# Designing a minibinder against a Sneathiella chungangensis monooxygenase

Target, a monooxygenase from Sneathiella chungangensis: MQPTLALFSFPYAGPWRKEMTNSHIDLAQDIAKEEGILWKLWLENEEEQTAGGVYLFEDSQSADQYCDKHKQRMLAMGYRDIEIRTFSINVSLSRITNADPEMLKRITPVFA

Starting minibinder: SDEDFDSEKESFGYFIYLAQQLAKLLRQGKFNSEEEKEILKRLYDFAKNAKDLDDSEIKFMIIHISYALKKSKDPESKKELKKILKELLKKL

In silico complex, binder last:
Amino acid sequence: MQPTLALFSFPYAGPWRKEMTNSHIDLAQDIAKEEGILWKLWLENEEEQTAGGVYLFEDSQSADQYCDKHKQRMLAMGYRDIEIRTFSINVSLSRITNADPEMLKRITPVFA
Amino acid sequence: SDEDFDSEKESFGYFIYLAQQLAKLLRQGKFNSEEEKEILKRLYDFAKNAKDLDDSEIKFMIIHISYALKKSKDPESKKELKKILKELLKKL
Repeated sequence: MQPTLALFSFPYAGPWRKEMTNSHIDLAQDIAKEEGILWKLWLENEEEQTAGGVYLFEDSQSADQYCDKHKQRMLAMGYRDIEIRTFSINVSLSRITNADPEMLKRITPVFA
Repeated sequence: SDEDFDSEKESFGYFIYLAQQLAKLLRQGKFNSEEEKEILKRLYDFAKNAKDLDDSEIKFMIIHISYALKKSKDPESKKELKKILKELLKKL
């Protein structure tokens, strides 16, 4: 199965930065337990009043299942106009530009 | 829009949606608008009358109202936001 990337984007009026972190820690911990998600980048753009995420999944099935579930969760949290796009990763081209989906899976944890 | 929420107007999600719309209005500088007053009234009514919210939902609501309070520049709006916060704190 080929690694799949999902992009989420939605209107978001705040809070930003540290306050966004503090208000979403429990959600982030829940997402970290989700099967099939390799990692997530949390995105914010205060200028454009947009928040989002970049998710790397093991495969397209994992991505499709999670994207539907997460969209429903976001709707229940009051967010609207949620844009979601999924992509298969072109591994050959990504390797040339120093991004390998297998390497991206292996983001080194910070050890205490 | 409100139409997206007709079946959920008294839900936790609707409160967060309204708080987000309020923050948007404040960023646009639309202080003392009729839209702002209507949103504040609905937020207050929800905060006063809502039941069966868990602590995480209440805390999330408090965060969004606190953010709106920080961004508000109108004394009457600040007074109303403080009333909303007081009602939410009672539920913890």

All structures and changes in binding described here are computed predictions, not laboratory observations.

## Variant 1

Q: Binder Phe5 rests against target Arg80, and binder Ala23 against target Ala13. What do Phe5Tyr and Ala23Gly do?

A: Predicted affinity falls, so the starting design remains the baseline. Tyr5 has no lasting contact and Gly23 only grazes Ala13, though binder Tyr67 reaches target Glu19. Losing alanine's methyl may cost both packing and helix stability.

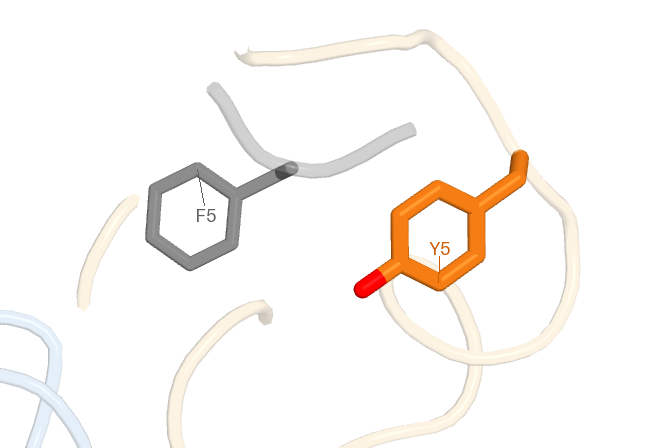
Phe5Tyr, old side chain gray and new orange, with no target residue (otherwise blue) near enough to draw. Only one of the repeated predictions is pictured each time, with dashes for its possible hydrogen bonds; a bond that most other predictions lack is treated as absent in the text.

## Variant 2

Q: Binder Arg27 hydrogen-bonds to the target's Glu47 backbone and leans on Gln49, while binder His64 brushes target Gly14, Pro15 and Tyr79. How do Arg27His and His64Gln fare?

A: They are predicted to improve binding and join the baseline. His27 both touches and hydrogen-bonds to Gln49, Gln64 skims Gly14 and Pro15, and binder Ile63 gains contact with Pro15. Compact histidine may suit the Gln49 amide, but either substitution could be responsible.

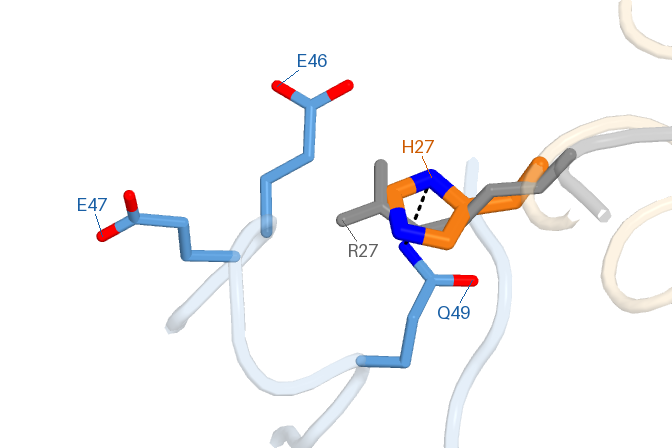
Arg27His beside target Glu46, Glu47 and Gln49.

## Variant 3

Q: Binder Gln20 hydrogen-bonds to the target backbone at Ala13 and Gly14 and contacts Ala13 and Tyr79; binder Ala23 also meets Ala13. What follows from Gln20Ser and Ala23Arg?

A: Predicted affinity falls sharply, and no reliable complex emerges. Serine is probably too short for those bonds, and arginine may crowd the target loop.

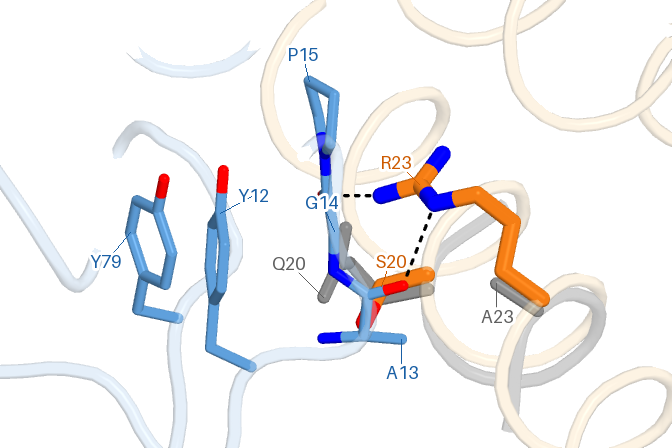
Gln20Ser and Ala23Arg with target Tyr12 through Pro15 and Tyr79.

## Variant 4

Q: What about Phe12Tyr, where the binder touches target Met77, with Gln20Ala, where it bonds to the target's Ala13 and Gly14?

A: The pair is predicted to be very harmful, leaving the binder's placement uncertain. Losing the glutamine amide is again a plausible cause, though Tyr12 may contribute.

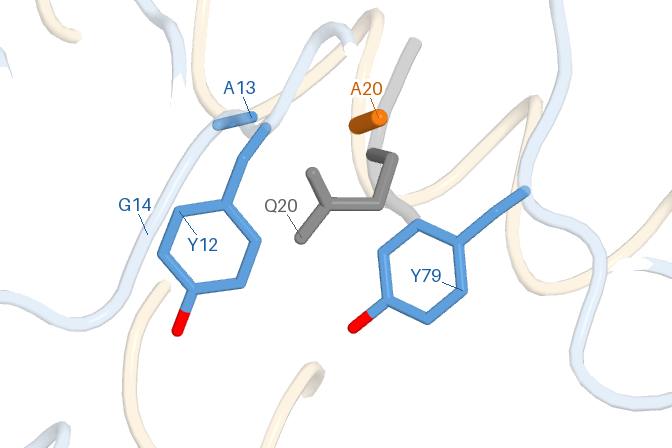
Gln20Ala with target Tyr12, Ala13, Gly14 and Tyr79.

## Variant 5

Q: In the binder's first helix, Phe12 meets target Met77 and Tyr17 lies against target Gly78 and Arg80. What do Phe12Leu and Tyr17Phe change?

A: The variant scores below the baseline. Phe17 keeps both partners, but Leu12 loses Met77 and binder Phe5 leaves Arg80, suggesting looser packing along this edge.

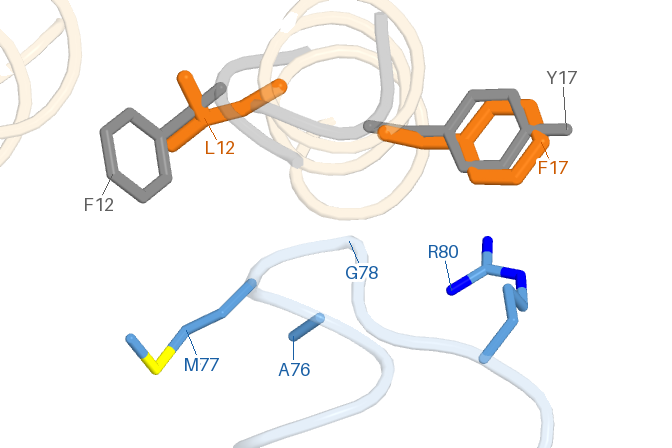
Tyr17Phe and Phe12Leu near target Ala76, Met77, Gly78 and Arg80.

## Variant 6

Q: In the binder's third helix, Phe60 contacts target Ser23, His24 and Met77. Binder Tyr67 covers target Gly14, Pro15 and Trp16, hydrogen-bonding to the last. How do Phe60Leu and Tyr67Glu compare?

A: They are predicted to impair binding severely, with no dependable arrangement. Glutamate probably makes a poor replacement for a ring against this largely nonpolar loop.

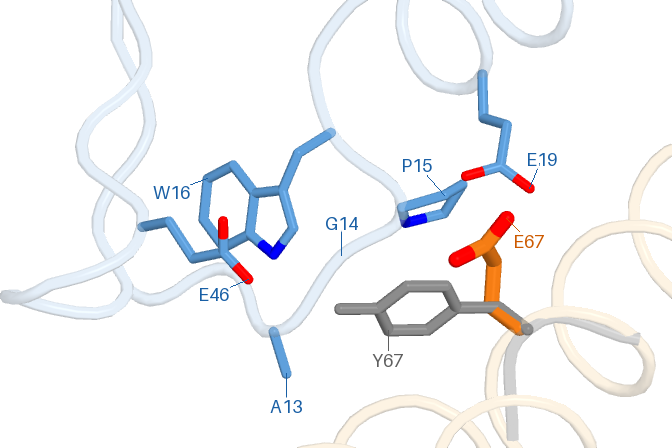
Tyr67Glu overlaid on the baseline pose, near target Gly14, Pro15, Trp16 and Glu19.

## Variant 7

Q: What happens with Phe12Pro and Tyr17Ile, replacing binder rings that touch target Met77, Gly78 and Arg80?

A: Predicted affinity falls steeply. Ile17 retains Gly78 and Arg80, and binder Ile16 gains Gly78, but Pro12 has no stable partner. Binder Gln20 and Tyr67 lose packing against target Tyr79 and Trp16, respectively. Proline may distort the first helix.

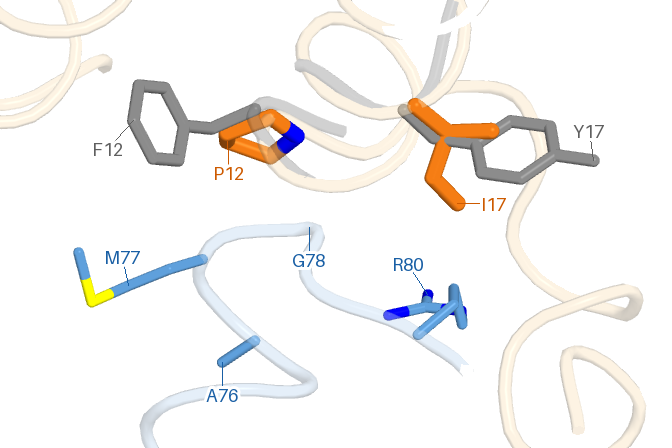
Tyr17Ile and Phe12Pro near target Ala76, Met77, Gly78 and Arg80.

## Variant 8

Q: Binder Phe5 sits against target Arg80, and binder Ile16 against target Met77. What comes of Phe5Lys and Ile16Val?

A: They are predicted to be harmless, but are not kept. Lys5 lacks a steady contact, while Val16 reaches target Met77 and Gly78. The Phe5 contact seems dispensable, unless valine compensates.

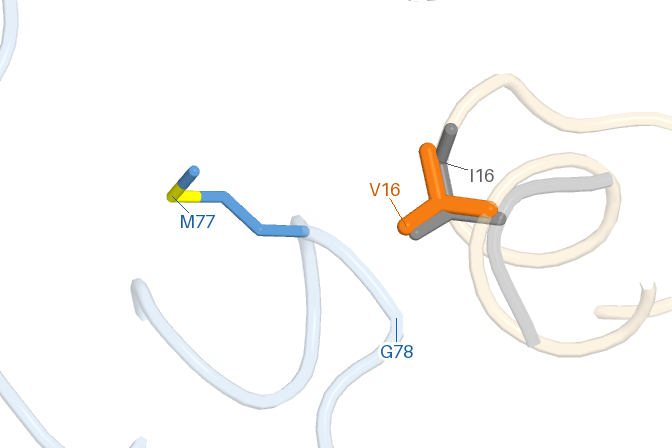
Ile16Val beside target Met77 and Gly78.

## Variant 9

Q: Binder Phe31 has no regular target partner, and binder Gln64 grazes target Gly14 and Pro15. Do Phe31His and Gln64His matter?

A: Predicted affinity hardly moves, and the baseline stays. His31 remains unengaged and His64 only brushes target Gly14, Pro15 and Tyr79, so little seems to change at the interface.

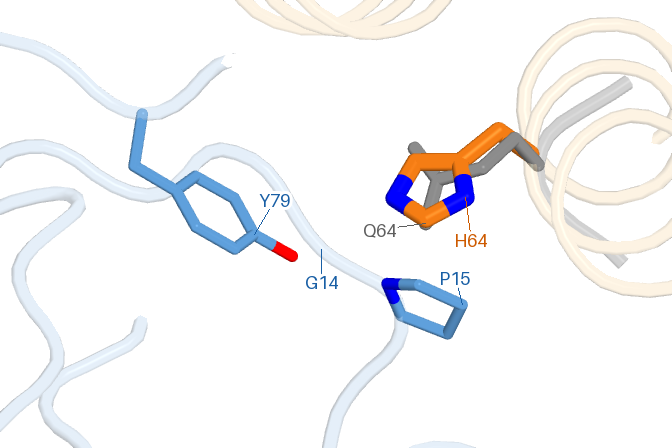
Gln64His with target Gly14, Pro15 and Tyr79.

## Variant 10

Q: How does the binder take Phe60Tyr, against target Ser23, His24 and Met77, plus Gln64Glu, beside target Gly14 and Pro15?

A: It scores far below the baseline and cannot be placed reliably. The added hydroxyl may not fit, or glutamate's charge may be unwelcome near backbone carbonyls.

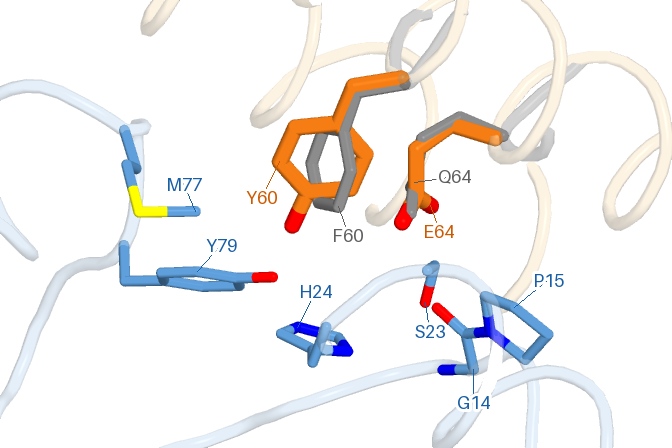
Phe60Tyr and Gln64Glu overlaid on the baseline pose, with target Gly14, Pro15, Ser23, His24, Met77 and Tyr79.

## Variant 11

Q: Binder Ala23 abuts target Ala13, and binder Lys71 just reaches target Glu46. What do Ala23Lys and Lys71Arg bring?

A: A large fall in predicted affinity. Arg71 still grazes Glu46. Lys23 keeps Ala13 and bonds to the target's Gly14 backbone, but binder Gln20 loses its own Gly14 bond and its packing against target Ala13 and Tyr79. The long lysine appears to displace it.

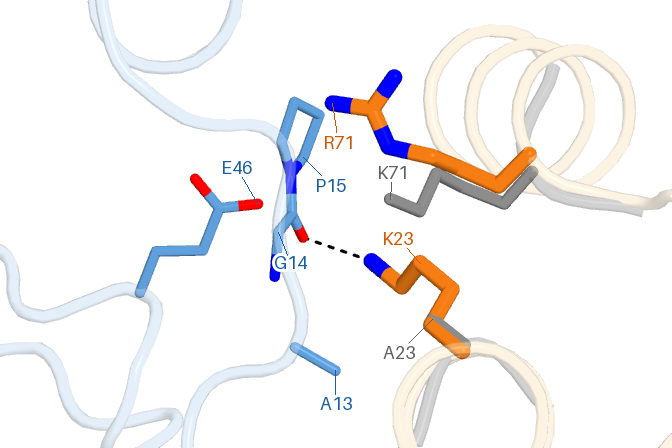
Ala23Lys and Lys71Arg with target Ala13, Gly14, Pro15 and Glu46.

## Variant 12

Q: Binder Tyr17 contacts target Gly78 and Arg80, and binder Tyr67 spans target Gly14 to Trp16. What is the effect of Tyr17Leu and Tyr67Ile?

A: They are predicted to be highly harmful, yielding no trustworthy complex. Aliphatic side chains probably cannot replace the flat rings, and isoleucine's cannot hydrogen-bond to Trp16.

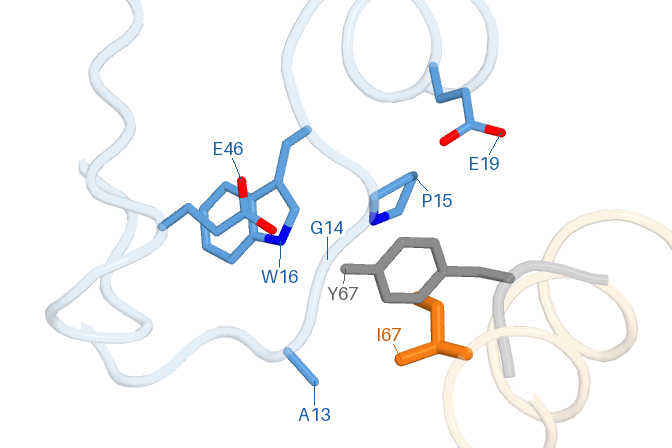
Tyr67Ile near target Gly14, Pro15, Trp16 and Glu19.

## Variant 13

Q: Asn32, in a binder loop, makes no lasting target contact, while binder Gln64 skims target Gly14 and Pro15. What of Asn32Gly and Gln64His?

A: The variant scores about level with the baseline and is set aside. Gly32 stays unengaged and His64 settles against Pro15, again suggesting that histidine is tolerated there.

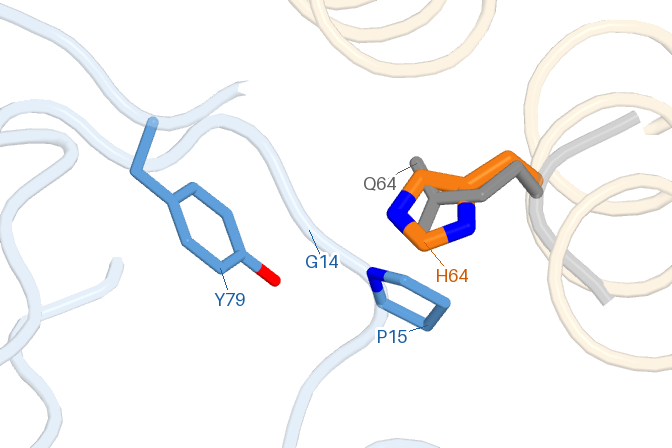
Gln64His beside target Gly14, Pro15 and Tyr79.

## Variant 14

Q: Binder Phe60 meets target Ser23, His24 and Met77, and binder Lys70 forms a salt bridge with target Glu19. How do Phe60Met and Lys70Arg fare?

A: Predicted affinity rises, and both enter the baseline. Met60 keeps His24 and Met77, and Arg70 keeps the bridge. Binder Gln20 and Ile63 gain target Tyr12 and Asn22, respectively, and binder Ser56 hydrogen-bonds to target Asp26. Flexible methionine may let the helix seat better, though arginine could also contribute.

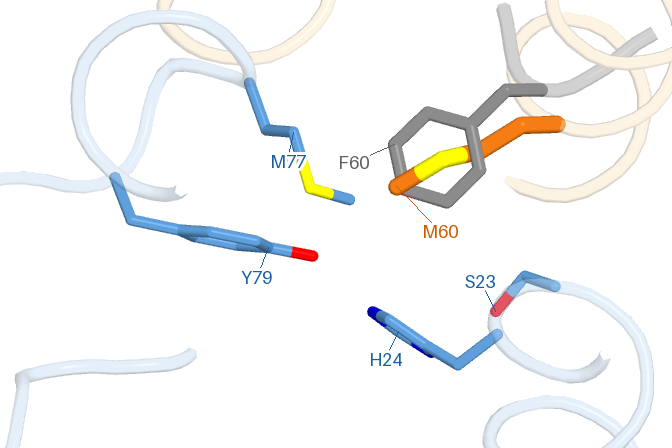
Phe60Met with target Ser23, His24, Met77 and Tyr79.

## Variant 15

Q: Binder Phe12 now only grazes target Met77, and binder Ala68 has no steady partner. What do Phe12Leu and Ala68Arg do?

A: They are predicted to impair binding greatly. Leu12 disengages, Arg68 bonds to the target's Ala13 and Gly14 backbone, and binder Ile16 gains target Tyr79. However, binder Ser56, Met60 and Ile63 lose target Asp26, Met77 and Asn22, respectively. Arginine may lever the third helix away.

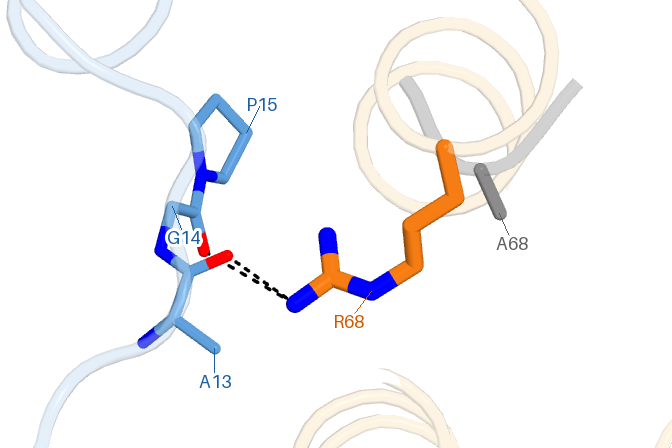
Ala68Arg with target Ala13, Gly14 and Pro15.

## Variant 16

Q: Neither Glu8 nor Ala68 of the binder consistently touches the target. What happens with Glu8Pro and Ala68Arg?

A: The result scores far below the baseline. Arg68 bonds to the target's Ala13 backbone, and binder Ile16 and Tyr67 gain target Tyr79 and Glu19, respectively. Yet binder Gln20 loses target Tyr12, and binder Gln64 and Tyr67 lose target Gly14, suggesting crowding at this loop.

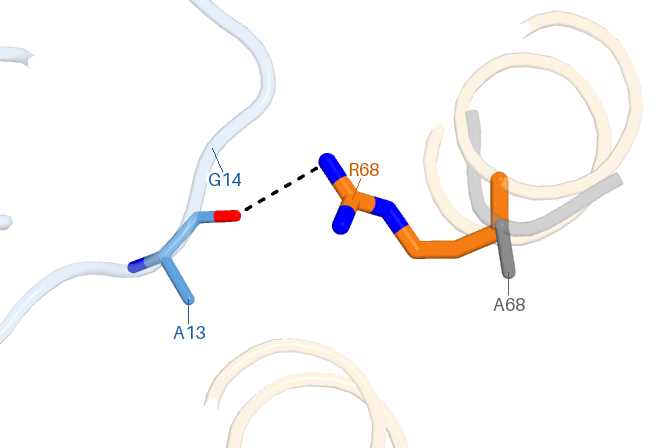
Ala68Arg beside target Ala13 and Gly14.

## Variant 17

Q: What about Ala68Arg with Ser77Ala, in the binder's fourth helix, where neither old residue holds a target contact?

A: Predicted affinity again falls sharply. Arg68 bonds to the target's Ala13 and Gly14 backbone and the same Tyr79 and Glu19 contacts appear, but binder Tyr67 loses its hydrogen bond to target Trp16. Arginine, shared by these three variants though never tested alone, is the likely cause.

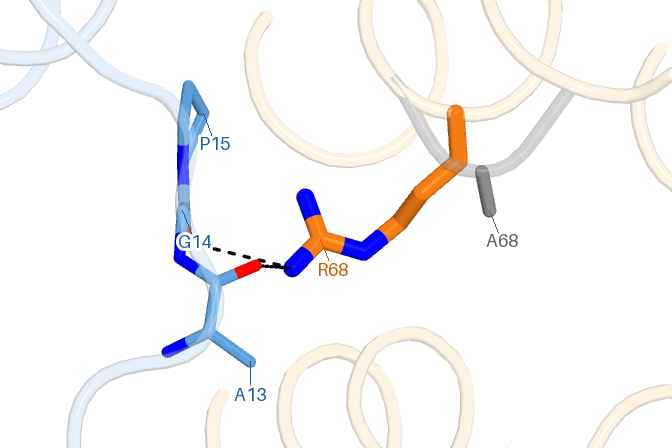
Ala68Arg near target Ala13, Gly14 and Pro15.

## What this target wants from a binder

The best predicted design is variant 14, carrying Arg27His, Phe60Met, His64Gln and Lys70Arg: SDEDFDSEKESFGYFIYLAQQLAKLLHQGKFNSEEEKEILKRLYDFAKNAKDLDDSEIKMMIIQISYALRKSKDPESKKELKKILKELLKKL

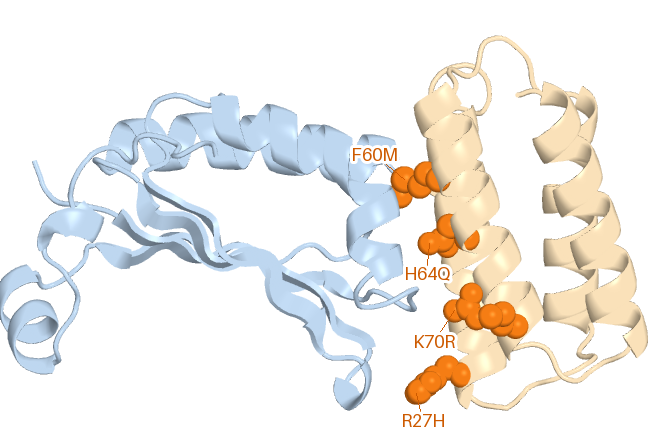
The final complex, target pale blue and binder pale orange, with substituted side chains as orange spheres.

The predictions favor holding the target's Tyr12 to Trp16 loop with a glutamine at binder position 20 and a tyrosine at 67, each combining packing with hydrogen bonds. Nearby, they favor small alanines at 23 and 68, and accept glutamine or histidine at 64.

Around this core, binder Ile16 and Met60 give target Met77 nonpolar partners, and binder Tyr17 covers target Gly78 and Arg80. Binder Asp4 and Arg70 supply opposite charges for target Arg80 and Glu19, while binder His27 and Ser56 meet target Gln49 and Asp26.

Substitutions came in pairs, so individual preferences are inferences. Still, the predictions argue against shortening binder Gln20, removing the ring at 67, placing proline at 12, or combining tyrosine at 60 with glutamate at 64. They also disfavor long, positively charged side chains at 23 or 68, where a new hydrogen bond can come at the expense of existing contacts.